Biochemist: Our target is a HIT domain-containing protein, and the binder is a 79-residue minibinder. It covers a patch made of one helix, the loop that follows it, a strand edge with its loop, and a short acidic stretch further along the chain. These are the two sequences.

Target: MGEATLFERIVEGSLPSHPVARGQGWYAFLDVFPRRPGHTLVVPERGVPRLADLGPEERRLLMDGVAEAQRRLSAVFDTEDFLVLIHDGAGAGQEVPHVHVHVLPRTPGDGGHALPFLWPDSQGGRADDEELAAWSQDLVKA

Starting binder: QLSSAERIDELVKLADRLRELARGASPDDPDAFERRMEDLVADFMDSMGGDSSRDAYMVAYALQAFEEAVDELRRRRRQ

Co-folded model of the target and the binder:
Amino acid sequence: MGEATLFERIVEGSLPSHPVARGQGWYAFLDVFPRRPGHTLVVPERGVPRLADLGPEERRLLMDGVAEAQRRLSAVFDTEDFLVLIHDGAGAGQEVPHVHVHVLPRTPGDGGHALPFLWPDSQGGRADDEELAAWSQDLVKA
Amino acid sequence: QLSSAERIDELVKLADRLRELARGASPDDPDAFERRMEDLVADFMDSMGGDSSRDAYMVAYALQAFEEAVDELRRRRRQ
């Protein structure tokens, strides 16, 4: 077996955590550096760094865990709205090389931002249709 | 210099030692056990160096392991 990740040690109980829920193939626990009250991480049991490195069943079970975390967070934080995101790979901001889904409860006035703020210099205007078509052609052939 | 994997192993060892202290604690002097646990965490922090910005996750989980052990010690006293 290779070296266990930080989150594998948390899943197995070698390191402590503040649990939200656990189910087949997944574990949900509170982030120790929360961006908002209730900031939750949902992880697969197997420590792989990329979403694509999980098998199809592992990805399905992970999303079941996300849904259960949302249900529990809704009951405590009285919201149905969440930001759900993955930093997939170190270049996208992943700091622990183990897939983890961030689940953040959202409420009016919470100071959070939507997707456009991640690239504040982006105009966010309507895309060039010729450019979209060219990318689409390349992507569907990949 | 410890690798990332070696640092994780040291953190697990700290968590195990804190758990063992909490489980073996005499109910007669809980403050003494808390002080021993504080000393273990301090030694771990020293082994990580003085600059915790590089090892923020290690520091956070070490403090969480301490808190778990203190909570366990307090639960055993109430039983």

What holds them together at the start?

Structural biologist: First, a caution: every structure and every outcome we discuss is computed, and none has been measured in a laboratory. In the model, two binder helices do the work. On helix 1, A5 sits against target E3, I8 against target L6, and L11 against target L15. V12 covers target R9, S14 and L15, D9 forms a salt bridge with target R9, and R19 hydrogen-bonds to the backbone of target G13 and S14. On helix 3, A56, Y57 and A60 lie against target F33, with Y57 and A60 also on V32. Y61 reaches target L6, I10 and V32, while Q64, A65 and E68 gather around target P16. Q64 also hydrogen-bonds to target H18.

Biochemist: Start with helix 1. What does R19->G do?

Structural biologist: Predicted binding is sharply reduced, so the starting design remains the current lead. R19 uses its side chain to hydrogen-bond to the backbone of target G13 and S14. Glycine has no side chain to do that, which probably explains the fall. The mutant's own placement is too uncertain to read contacts from.

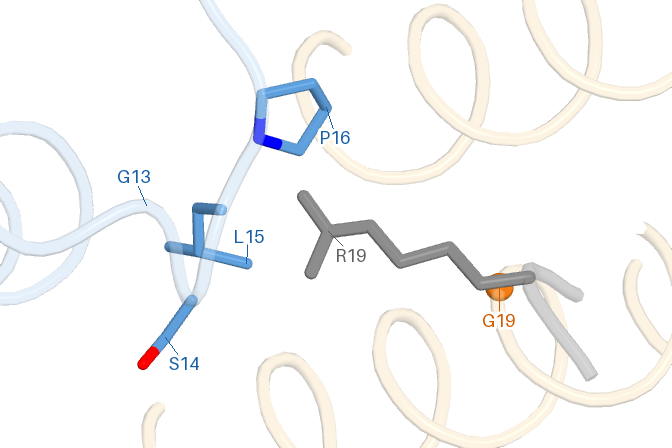
Binder R19->G, with the old side chain gray, the new residue orange and target G13, S14, L15 and P16 blue. The close-ups each come from a single predicted structure, whose polar contacts are dashed; the text follows the consensus of the predictions, so the two can differ.

Biochemist: And R19->A, at the same position?

Structural biologist: This replacement is also predicted to destabilize the complex badly, and the lead stands. Alanine suits a helix better than glycine does, yet it cannot make the arginine's hydrogen bonds either. The shared loss suggests that the polar side chain is what matters here. Again, the model gives no reliable position for the new residue.

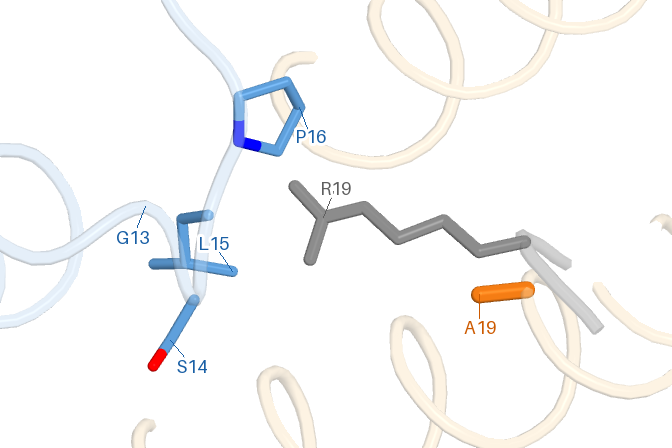
Binder R19->A beside target G13, S14, L15 and P16.

Biochemist: Next is a double mutant, L11->W + E68->D. One change is on each helix.

Structural biologist: Predicted affinity falls steeply, and neither change is kept. L11 rests on target L15, and E68 rests on target P16. Neither new side chain has a dependable modelled position. Tryptophan is much bulkier than leucine and aspartate is shorter than glutamate, so either could be at fault. This mutant alone cannot divide the blame.

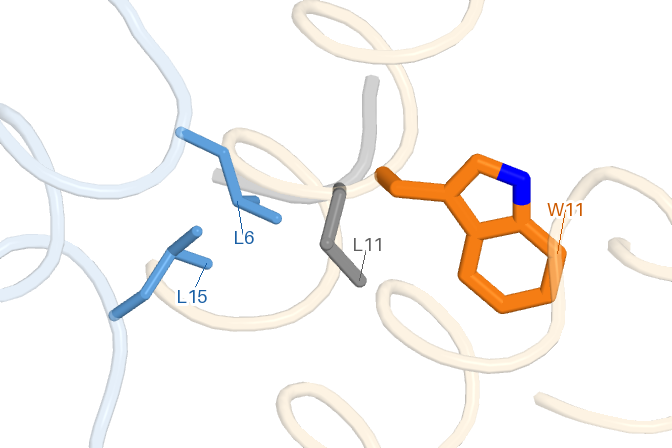
Binder L11->W, from the double mutant with E68->D, beside target L6 and L15.

Biochemist: Then take E68->D by itself.

Structural biologist: It is expected to hurt, though less severely than the double mutant, and the current lead does not change. Aspartate keeps the negative charge but is shorter, and it hardly makes contact with target P16. Lost reach is the likely reason. The milder fall also hints that tryptophan at position 11 adds a cost of its own.

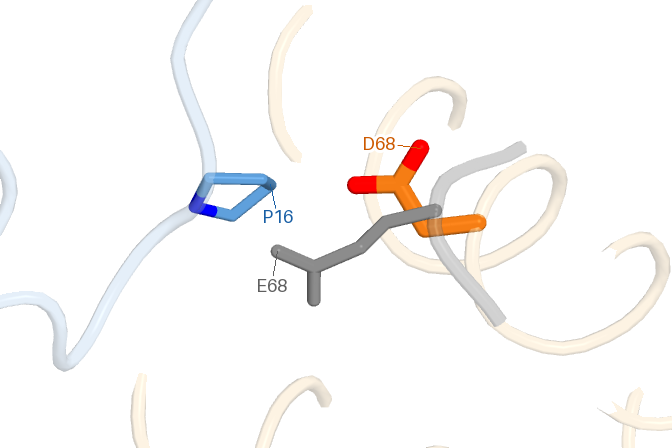
Binder E68->D beside target P16.

Biochemist: What about A5->F, near the start of helix 1?

Structural biologist: The complex is predicted to be strongly destabilized, so alanine stays. A5 is a small residue lying against target E3. Phenylalanine puts a large, greasy ring next to a charged side chain, which is probably a poor match. Where the ring would settle is unclear in the model.

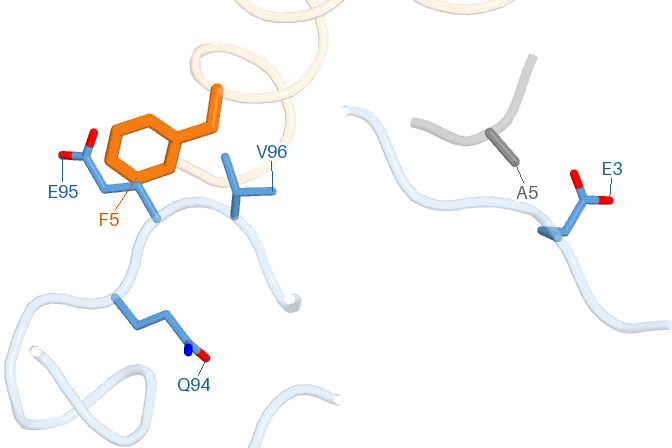
Binder A5->F beside target E3, Q94, E95 and V96.

Biochemist: Back to helix 3, with E68->R.

Structural biologist: Predicted binding is reduced, and E68 is retained. Arginine is long enough to reach the loop, but it swaps a negative charge for a positive one. That reversal may be the problem, although target P16 is uncharged and the contacts do not settle it. The arginine's position is not trustworthy.

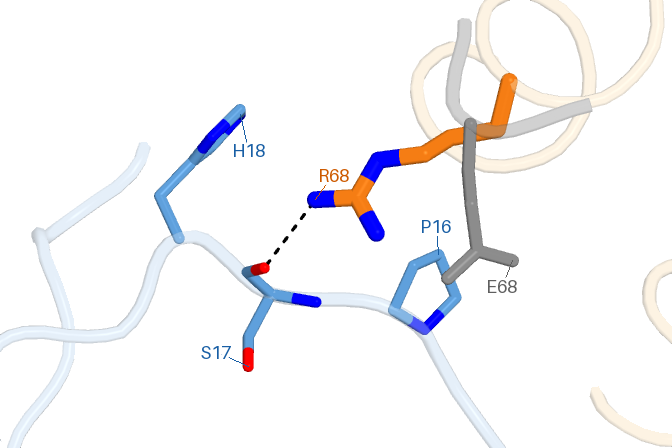
Binder E68->R beside target P16, S17 and H18.

Biochemist: How does L11->M fare? It is still a greasy residue of similar size.

Structural biologist: Badly: predicted affinity drops a long way, and the lead is unchanged. L11 covers target L15, another greasy side chain. Methionine is also nonpolar, so greasiness alone does not seem to be enough, and the difference in shape may count. The model offers no firm contact for the methionine.

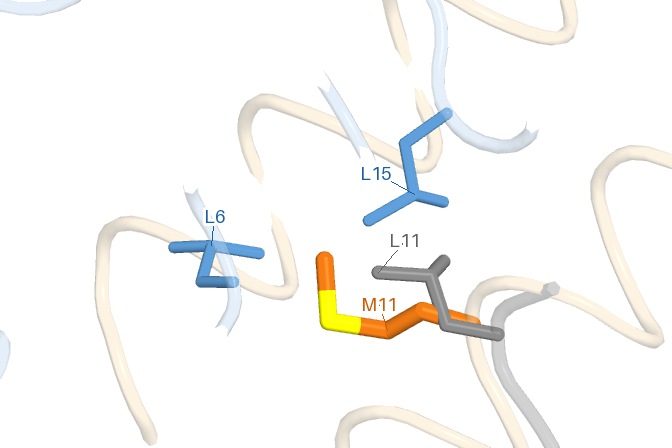
Binder L11->M beside target L6 and L15.

Biochemist: Now A15->L, one helical turn further on.

Structural biologist: This is predicted to weaken the complex greatly, and it is not carried forward. A15 only grazes target S14, L15 and P16. Leucine would add greasy surface, but it is considerably larger than alanine and may be too big for the space. Its modelled location is uncertain.

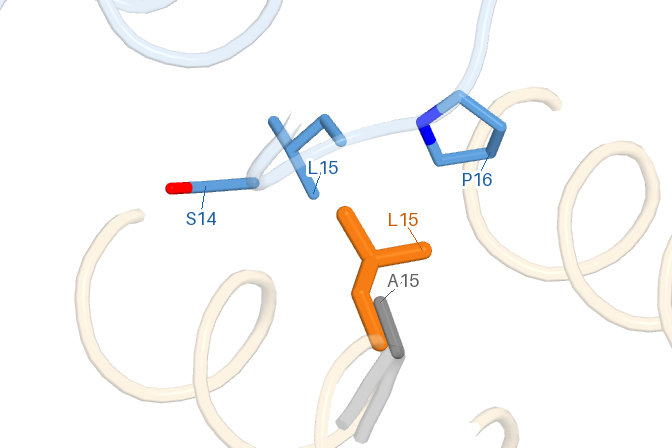
Binder A15->L beside target S14, L15 and P16.

Biochemist: Return to position 5 with A5->Y. Does a hydroxyl on the ring help beside target E3?

Structural biologist: No, predicted binding is again far weaker, and A5 remains. Tyrosine is more polar than phenylalanine but just as bulky. Since both rings fail in the predictions, size is the simpler suspect. No reliable contact can be assigned to the tyrosine.

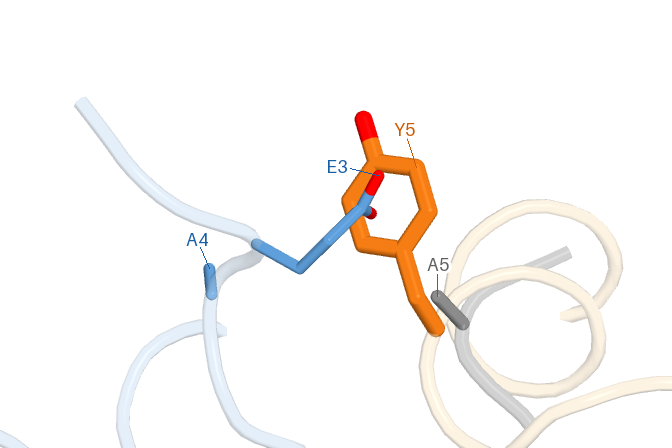
Binder A5->Y beside target E3 and A4.

Biochemist: And L11->I, which has the same number of atoms as leucine?

Structural biologist: Even so, the replacement is expected to hurt a great deal, and leucine holds its place. Isoleucine matches leucine in size and greasiness but branches closer to the backbone. The site opposite target L15 therefore seems sensitive to shape. The new side chain's placement is not well determined.

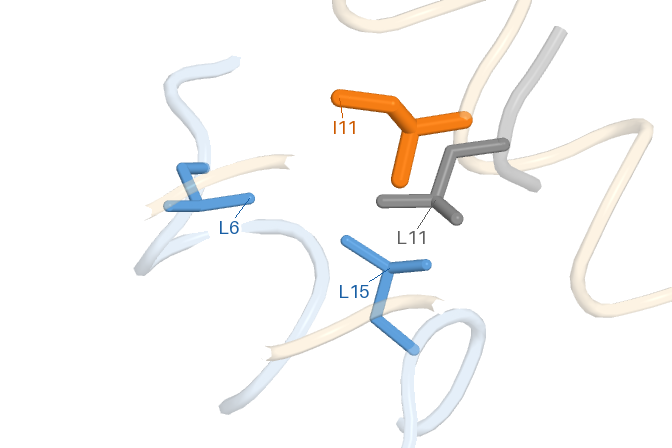
Binder L11->I beside target L6 and L15.

Biochemist: What of the smaller L11->V?

Structural biologist: Predicted affinity falls heavily once more, leaving the current lead in place. Valine is nonpolar but shorter than leucine, so it probably covers target L15 less well. The model does not fix its position with any confidence.

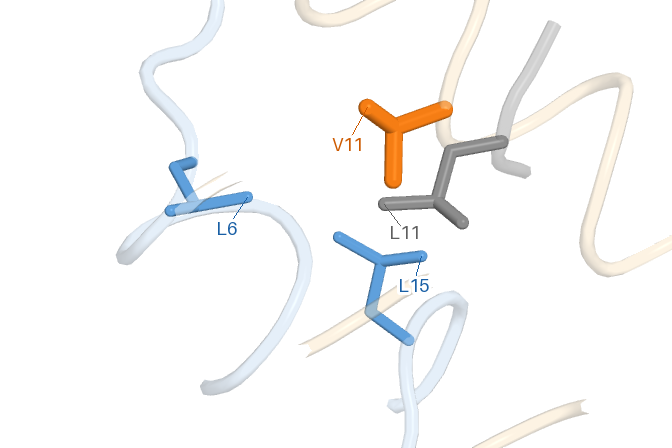
Binder L11->V beside target L6 and L15.

Biochemist: One more at position 68: E68->K.

Structural biologist: The complex is predicted to be much less stable, and glutamate stays. Like arginine, lysine reverses the charge, which is a plausible reason for the loss. Why lysine should fare worse than arginine is not something the contacts reveal, because neither side chain is placed reliably.

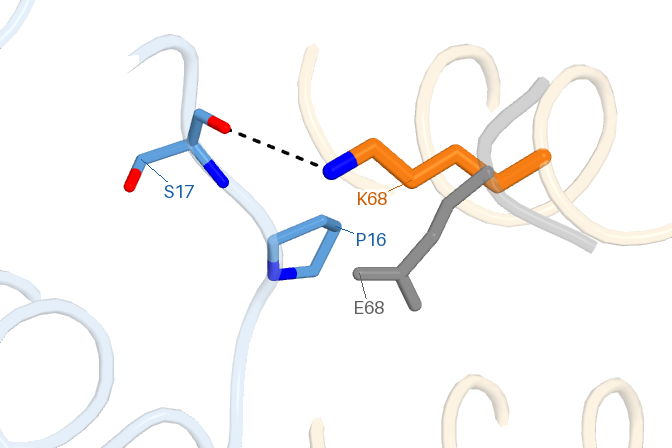
Binder E68->K beside target P16 and S17.

Biochemist: What happens with A15->V?

Structural biologist: Predicted binding is improved, and this mutant becomes the current lead. Where alanine only grazed the loop, V15 rests firmly on target P16. A modest gain in greasy surface, smaller than leucine's, probably suits the spot. Nearby, Q64 moves its hydrogen bond from the backbone of target P16 to that of S17. R19 keeps its bond to G13 but loses the one to S14, and Y57 leaves target E95.

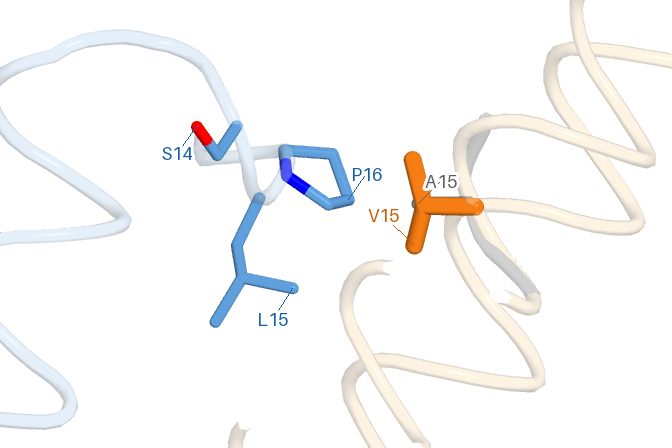
Binder A15->V beside target S14, L15 and P16.

Biochemist: On that new lead, what does R54->E do? R54 has no steady contact with the target.

Structural biologist: It is predicted to stabilize the complex, and it is carried forward with V15. The cause is less clear. E54 only skims target L6, E95, V96 and P97, and an acid near target E95 is not an obvious attraction. The clearer changes are next door: S53 now lies against target E95, and Y57 hydrogen-bonds to target D31. Those may account for the gain.

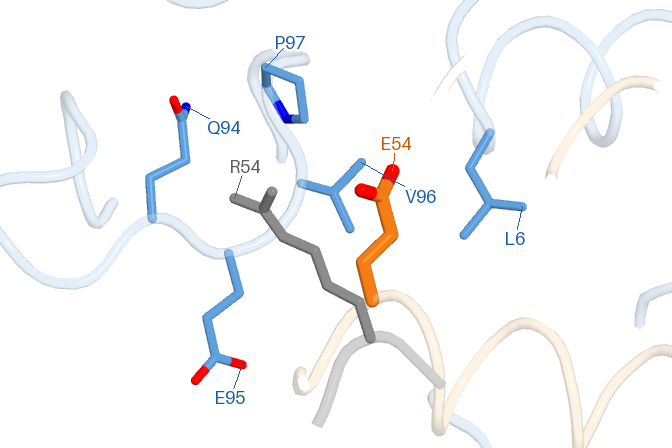
Binder R54->E beside target L6, Q94, E95, V96 and P97.

Biochemist: Then Y61->D, in the middle of helix 3?

Structural biologist: Predicted binding is drastically reduced, so Y61 stays. In the current lead, the tyrosine covers target I10 and V32, both greasy. Aspartate is small and charged, a poor substitute there, and it sits against target P16 instead. Y57 picks up contact with target L6, but that evidently does not compensate in the prediction.

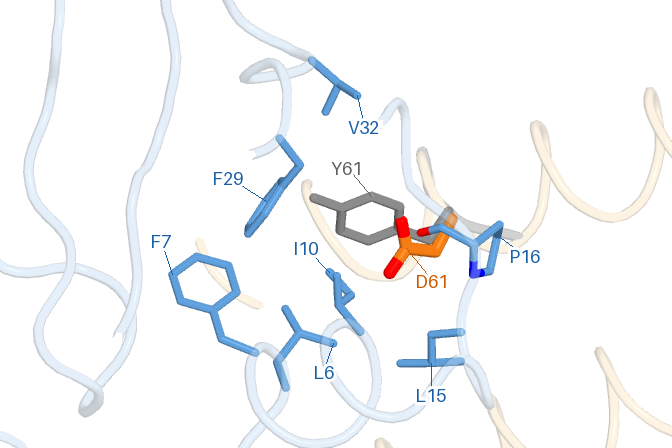
Binder Y61->D beside target L6, F7, I10, L15, P16, F29 and V32.

Biochemist: Next is a pair on helix 3, A56->R + L63->E.

Structural biologist: Together they are expected to help, and both join the current lead. R56 stays against target F33, as A56 did, and its longer side chain may cover more of that ring. Position 63 has no steady target contact before or after. With no single mutant to separate them, the credit cannot be assigned. Q64 also loses its hydrogen bond to the backbone of target S17.

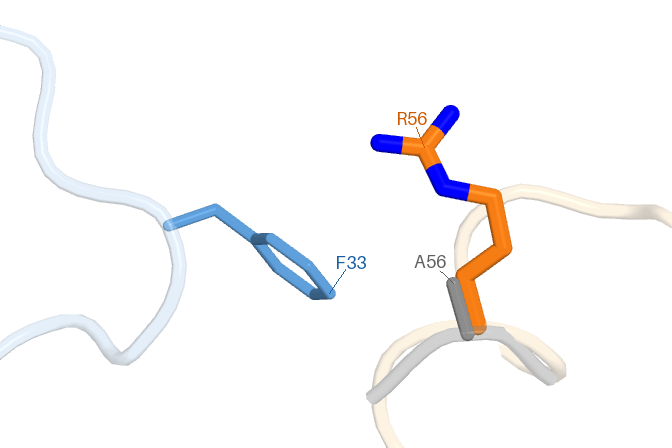
Binder A56->R, from the double mutant with L63->E, beside target F33.

Biochemist: And M37->L, on helix 2?

Structural biologist: Predicted affinity is essentially unchanged, and the replacement is not adopted. Neither methionine nor leucine touches the target here, which fits a neutral result. A65 loses its contact with target P16, with no clear effect on the prediction.

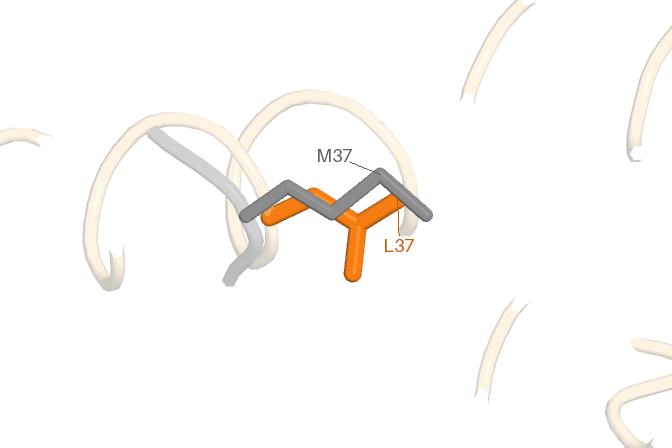
Binder M37->L, with no target residue close enough to be drawn.

Biochemist: So which design stands at the end?

Structural biologist: The one carrying A15->V, R54->E, A56->R and L63->E. Its predicted binding is far better than the starting design's, and its modelled interface is confident.

Final binder: QLSSAERIDELVKLVDRLRELARGASPDDPDAFERRMEDLVADFMDSMGGDSSEDRYMVAYAEQAFEEAVDELRRRRRQ

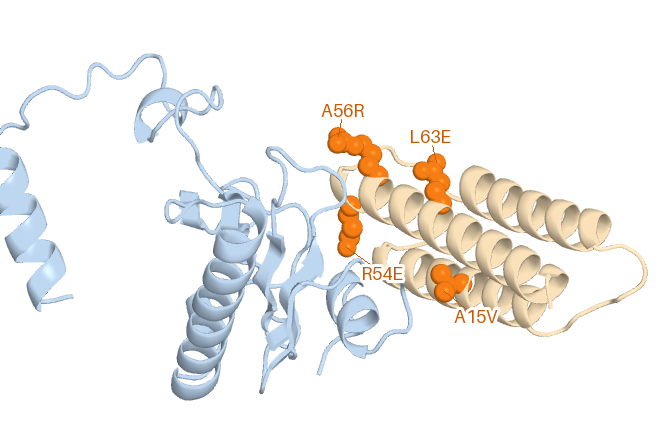
The whole final complex, with the target pale blue, the binder pale orange and the side chains that differ from the start shown as orange spheres.

Biochemist: What does this target want from a binder?

Structural biologist: On helix 1, the predictions favor a small residue at position 5 beside target E3, since both aromatic rings do badly. They favor leucine at 11 against target L15, where methionine, isoleucine and valine all lose heavily. At 15, valine beats alanine beside target P16, while leucine, tried on the starting design, does not. At 19, they favor arginine, whose side chain hydrogen-bonds to the target loop's backbone.

On helix 3, a large aromatic residue at 61 suits the greasy patch of target L6, I10 and V32, and a small acid there should be avoided. Glutamate is the best of the four residues tried at 68, though its contact with target P16 is not among the final design's main ones. Glutamate at 54 is favored for reasons that remain unclear. Arginine at 56 and glutamate at 63 are supported only as a pair.

Biochemist: And the contacts nobody has varied?

Structural biologist: I8, D9, V12, Y57, A60 and Q64 all touch the target in the final model, including the salt bridge from D9 to target R9. Keeping them is sensible, but their individual importance is untested even in the predictions. The broader lesson is to match size and shape closely around the loop from target G13 to P16, where small changes carry large predicted costs.